Side-chain changes in a nanobody against a RelE/ParE family toxin

The target is a type II toxin-antitoxin system RelE/ParE family toxin from the Telluria group.

Target sequence: MVRWSLAAAKLLAQTLEHIDTQDPGTALIIMQRVQSALDLIVLHPALGTPTTRPGIRWFAIPKTGHLIEYRAGKTGITVTRWARQARRRKG

Starting nanobody, numbered sequentially along the chain: QVQLVESGGGLVQAGDSLRLSCAASGRGSLFSAMGWFRQAPGKERERVASINFLEGTIDYADSVKGRFTISRDNAKRTLYLQMNTLKPEDTAVYYCAAKSLRGTYYWGQGTQVTVSS

Computed backbone of the complex, before any changes:
């Protein structure tokens, strides 16, 4: 089972609706990729990379330019953050 | 404009199966949840089945558990309701509903299901 914090769900909605105004097909594809990644993480909660906060991992969602942070619990995961994946700038 | 269009209703006999489809179209067809509702003559509209896509949860009314299955074809934006072992009590207009990511609800026009004994 997957739960979303209110803050993470709100940021996801804002991101997808912004993308949908620019390219009406792309937001749906991104949402499908988020759903697929969450299905995988539910089966393999240790898949994401640990953060400095105990019990919190992050996972970059393929081909979306975004990541999630999540906490694994006894009955599933809770998505605690949705964020744009930082790109390195070259000096 | 978001549109939801149901299909697959009809007249069947008790014990038969039907598969309802709900095709979503239009700009802004991004939903956090979708579901099926029904309304029999003289009764209030009731939830039959729903999927929350962000949480991955599925919920059914007690009266249809074990007989109906809700699903979605992610690629085609189509919601399905497989209705097995139909009973006369399932007779109703069936409506597709969707909740947008911002919480707006959309409804289809409905499709009639009639189950004769």

All structures and binding outcomes here are computed predictions, and none comes from an assay.

1. The first candidate is L30→Y. In the starting design, our initial baseline, this CDR1 leucine rests against the target's helical residues L16, D20, A27 and L28. For this variant, binding probably deteriorates. It cannot be placed reliably on the target, which suggests that the larger ring is hard to accommodate in this version of the interface.

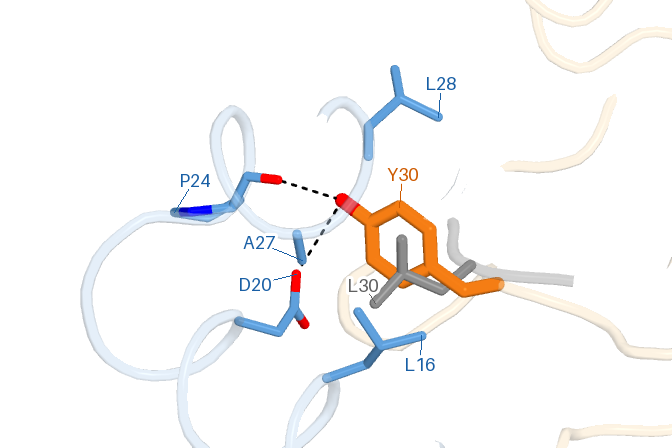
L30→Y near target L16, D20, P24, A27 and L28, with the old side chain gray, the new one orange and target residues blue. These views use one predicted model apiece and draw its polar contacts as dashes; only those that persist from model to model count as bonds in the text.

2. Next is L101→W in CDR3, where leucine lies against target A13 and L16. This candidate is predicted to bind more weakly than the baseline. Its position on the target is uncertain. Tryptophan is also hydrophobic, but its broad, rigid rings may fit poorly against this helix.

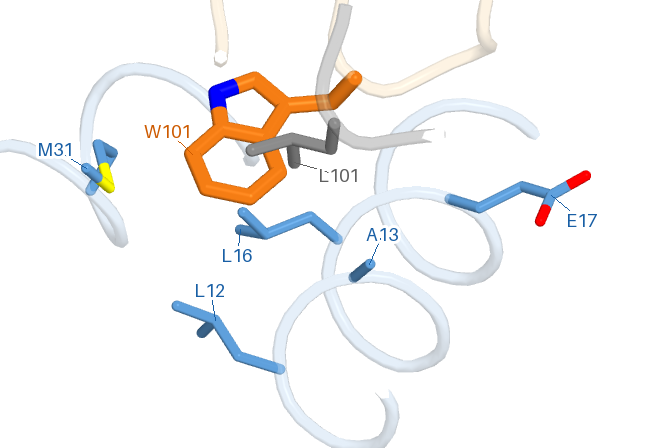
L101→W near target L12, A13, L16, E17 and M31.

3. R27→T replaces a CDR1 arginine that only grazes target D20 and T21. The expected consequence is preserved binding. Threonine makes no lasting contact, so the arginine probably contributes little, despite the nearby acid. With no gain, the baseline keeps R27.

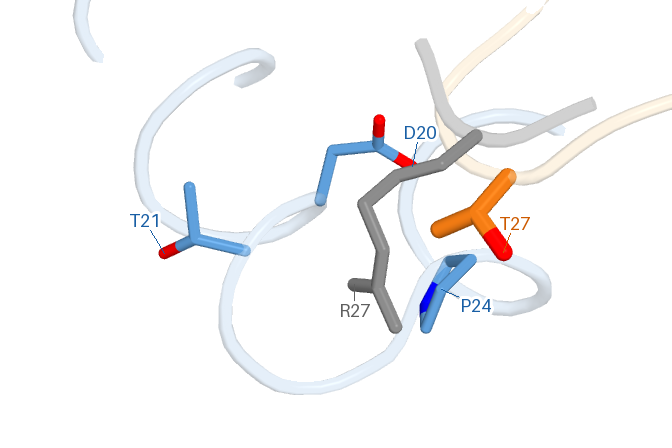
R27→T near target D20, T21 and P24.

4. E55→I alters a CDR2 glutamate that leans on target V2 and forms a backbone-to-backbone hydrogen bond with it. If tested, this candidate should come out behind the baseline. No dependable binding arrangement emerges. Isoleucine retains the backbone groups needed for that bond, so the old contacts do not explain the loss.

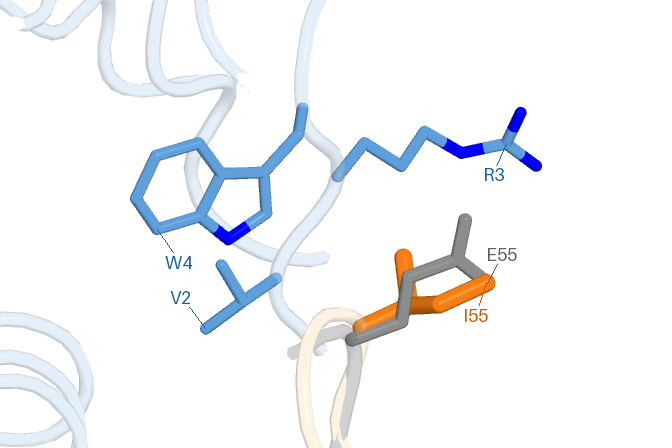
E55→I, laid onto the earlier design's pose, near target V2, R3 and W4.

5. Consider L54→H. This CDR2 leucine sits against target W4, L12 and M31, and its backbone hydrogen-bonds to W4. Next to the baseline, the variant is predicted to bind worse. Its placement is unresolved. A flat, polar histidine is plausibly a poor substitute for leucine among these nonpolar side chains.

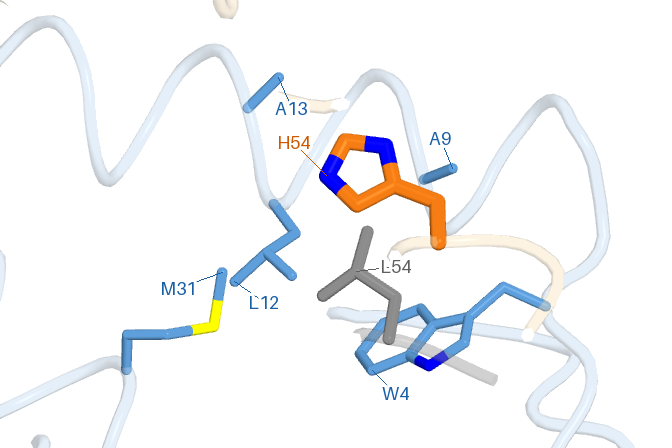
L54→H near target W4, A9, L12, A13 and M31.

6. L30→P changes the leucine that meets target L16, D20, A27 and L28. Binding probably deteriorates for this candidate. There is no trustworthy picture of the complex, but proline has less reach than leucine and restricts the backbone, and either property could disturb CDR1.

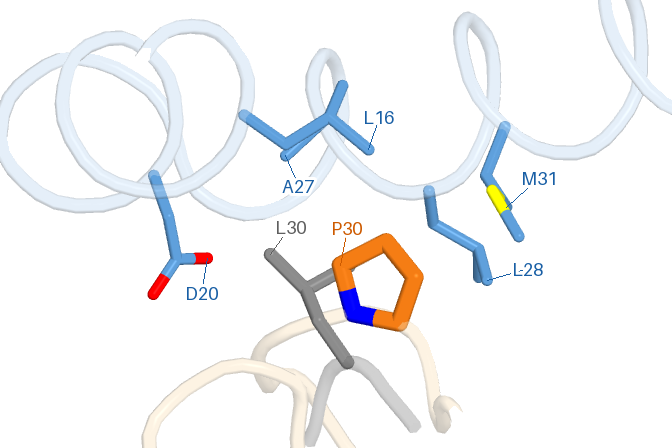
L30→P near target L16, D20, A27, L28 and M31.

7. In F31→I, the CDR1 phenylalanine being replaced only brushes target M31. The candidate is modelled as a weaker binder than the baseline. It has no well-defined position, and so slight a contact hardly accounts for that. The ring may instead support the nanobody's own loop.

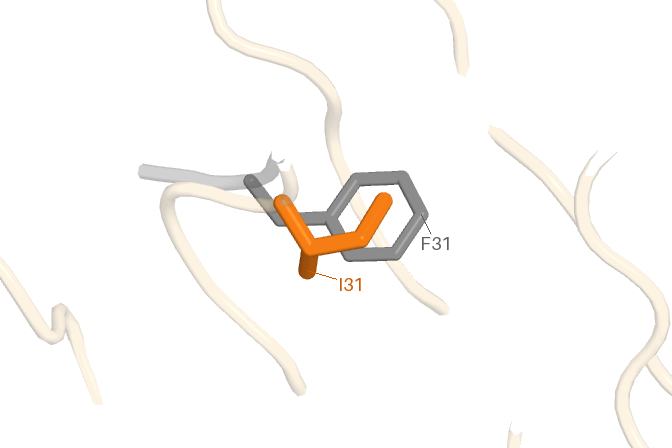
F31→I, with no target residue close enough to be drawn.

8. L54→P replaces the leucine that touches target W4, L12 and M31 and bonds to W4 through its backbone. The predicted consequence is weakened binding. Where the variant would sit is unclear. Proline offers less nonpolar reach, lacks a backbone NH and may bend CDR2 away from its bonding geometry.

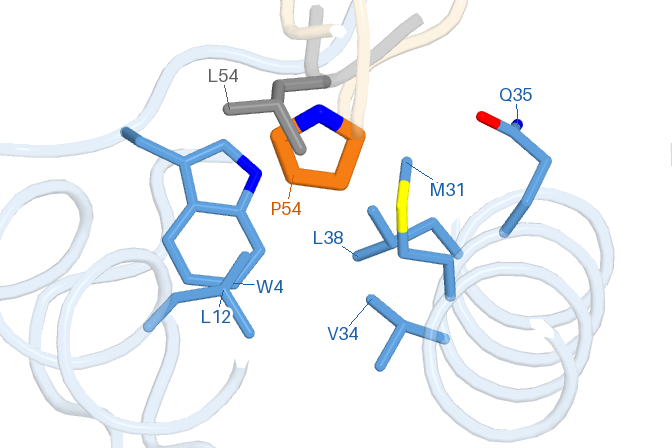
L54→P near target W4, L12, M31, V34, Q35 and L38.

9. L30→R puts a positive charge in place of the leucine against target L16, D20, A27 and L28. In a test, it should fall behind the baseline. No convincing complex is obtained. Arginine could in principle pair with D20, but the rest of the patch is nonpolar and probably disfavors a charge.

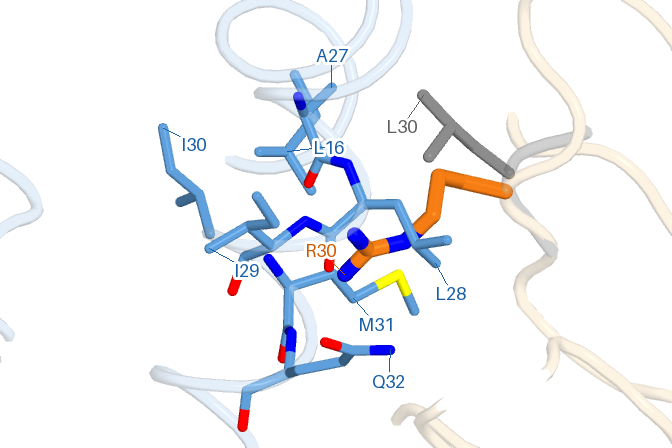
L30→R, laid onto the earlier design's pose, near target L16, A27, L28, I29, I30, M31 and Q32.

10. S32→W changes a CDR1 serine that has no steady contact with the target. Compared with the baseline, this variant is expected to bind better. The tryptophan lies against target W4 and A9, probably covering nonpolar surface that serine cannot reach and extending the patch used by binder L54. This candidate becomes the baseline.

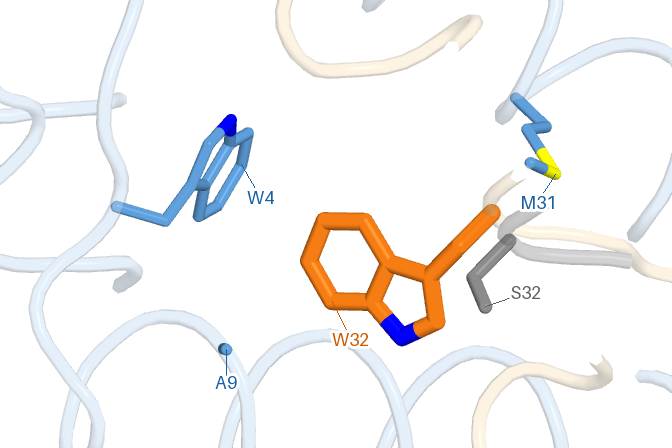
S32→W near target W4, A9 and M31.

11. We now try L30→Y with W32 present. Here the leucine touches target M31 as well as L16, D20, A27 and L28. Binding probably deteriorates sharply. The variant again lacks a reliable placement, so W32 alone apparently does not let the interface accept tyrosine, and L30 stays.

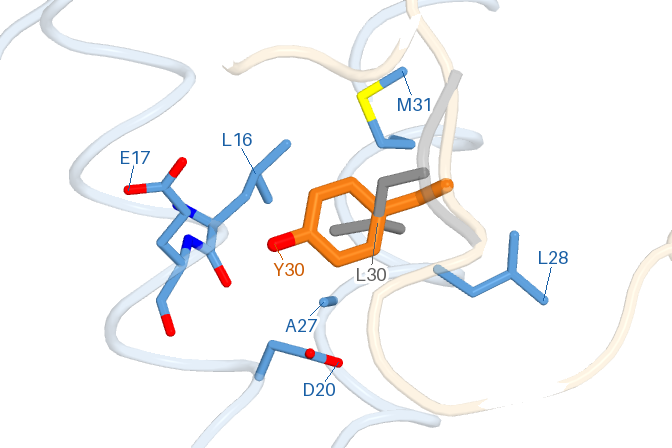
L30→Y near target L16, E17, D20, A27, L28 and M31.

12. G56→L adds a side chain at a CDR2 glycine with no persistent target contact. This candidate is predicted to bind more strongly than the baseline. Leucine reaches target V2, L38 and D39, while binder L30 loses touch with target M31. New nonpolar contact bridging a strand and a helix likely outweighs that loss. The baseline now carries S32→W/G56→L.

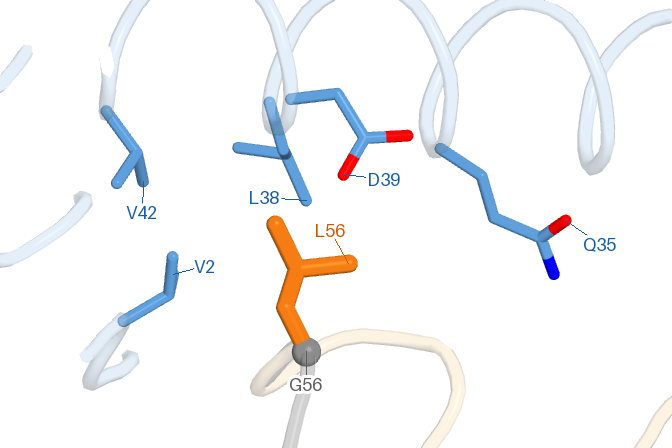
G56→L near target V2, Q35, L38, D39 and V42.

13. L30→Y is applied with both W32 and L56 present, replacing a leucine that touches target L16, D20, A27 and L28. The computed consequence is strengthened binding. Tyrosine keeps those partners and adds M31. In CDR3, L101 trades target L16 for L12, and R102 gains target A13. Only L56 distinguishes this candidate from candidate 11, so the effect of tyrosine depends on that change. Perhaps L56 anchors the nanobody or shifts it enough to admit the ring. Y30 joins the baseline.

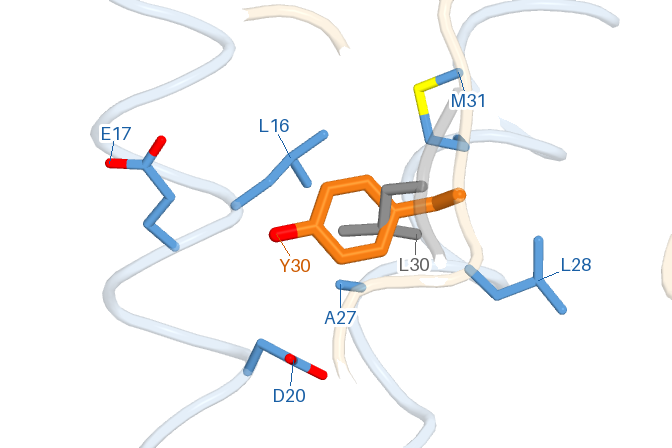
L30→Y near target L16, E17, D20, A27, L28 and M31.

14. Y30→I replaces the ring that spans target L16, D20, A27, L28 and M31. If assayed, this candidate should trail the baseline. Isoleucine reaches only A27 and M31. Binder L101 moves from target L12 back to L16, and R102 loses target A13. The shorter side chain seems unable to cover the patch between the helices.

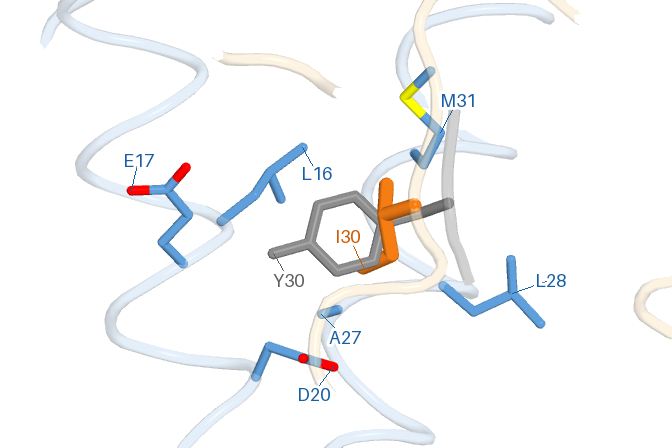
Y30→I near target L16, E17, D20, A27, L28 and M31.

15. L54→I swaps in an isomer of the leucine that touches target W4, L12 and M31 and hydrogen-bonds to W4. Beside the baseline, the variant is predicted to bind far worse. Isoleucine keeps all these interactions, but others shift. Binder Y30 loses target L16 and M31 while gaining a hydrogen bond to D20, binder W32 leaves target W4, and binder L101 gains target L16. Branching closer to the backbone may alter how the nanobody seats, loosening its aromatic contacts.

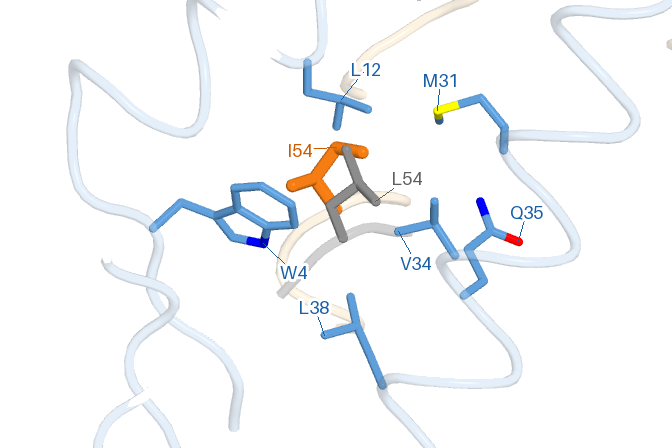
L54→I near target W4, L12, M31, V34, Q35 and L38.

16. E55→Y changes the glutamate, which in this baseline simply rests against target V2. For this variant, binding probably deteriorates greatly. No credible placement is found, and the old contact does not tell us why. Since isoleucine also fares poorly, this position may prefer a charged or flexible side chain.

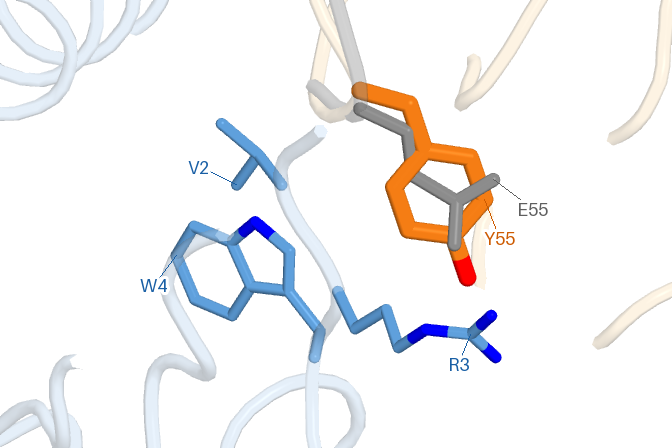
E55→Y near target V2, R3 and W4.

The best design overall is candidate 13, carrying L30→Y/S32→W/G56→L. It is predicted to bind far better than the starting nanobody, and its interface is modelled with confidence.

Final sequence: QVQLVESGGGLVQAGDSLRLSCAASGRGSYFWAMGWFRQAPGKERERVASINFLELTIDYADSVKGRFTISRDNAKRTLYLQMNTLKPEDTAVYYCAAKSLRGTYYWGQGTQVTVSS

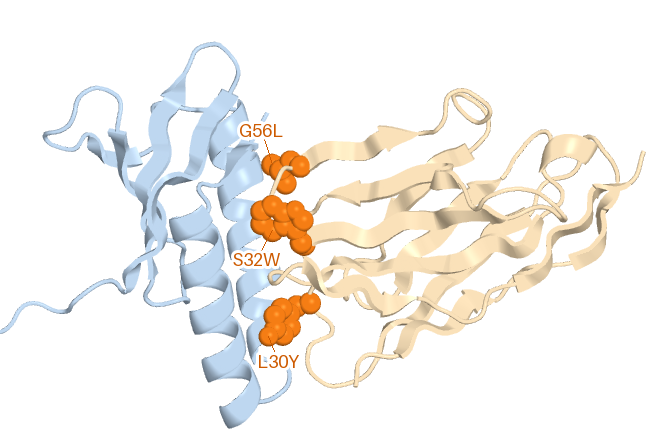
The whole final complex, with the target pale blue, the binder pale orange and the side chains that differ from the start as orange spheres.

For this target, the predictions favor broad, closely fitted nonpolar contact. At binder position 54 they favor leucine, set against target W4, L12 and M31 with a backbone hydrogen bond to W4. Two previously idle positions benefit from larger hydrophobic side chains: tryptophan at 32 for target W4 and A9, and leucine at 56 for target V2, L38 and D39. Position 30, facing target L16, D20, A27, L28 and M31, does best with tyrosine once W32 and L56 are both present, and with leucine before then. Binder L101 completes the nonpolar surface against target L12, A13 and M31.

Polar contacts accompany this core, though no change tests them directly. Binder R102 forms a salt bridge with target E17, the backbone of binder G28 hydrogen-bonds to target D20, and framework R72 hydrogen-bonds to target Q35. Binder position 27 appears tolerant of threonine.

The predictions favor keeping binder F31 and E55 despite their modest contacts. In the backgrounds tried, they disfavor proline, arginine or isoleucine at 30, isoleucine at 31, isoleucine or tyrosine at 55, tryptophan at 101, and histidine, proline or even isoleucine at 54.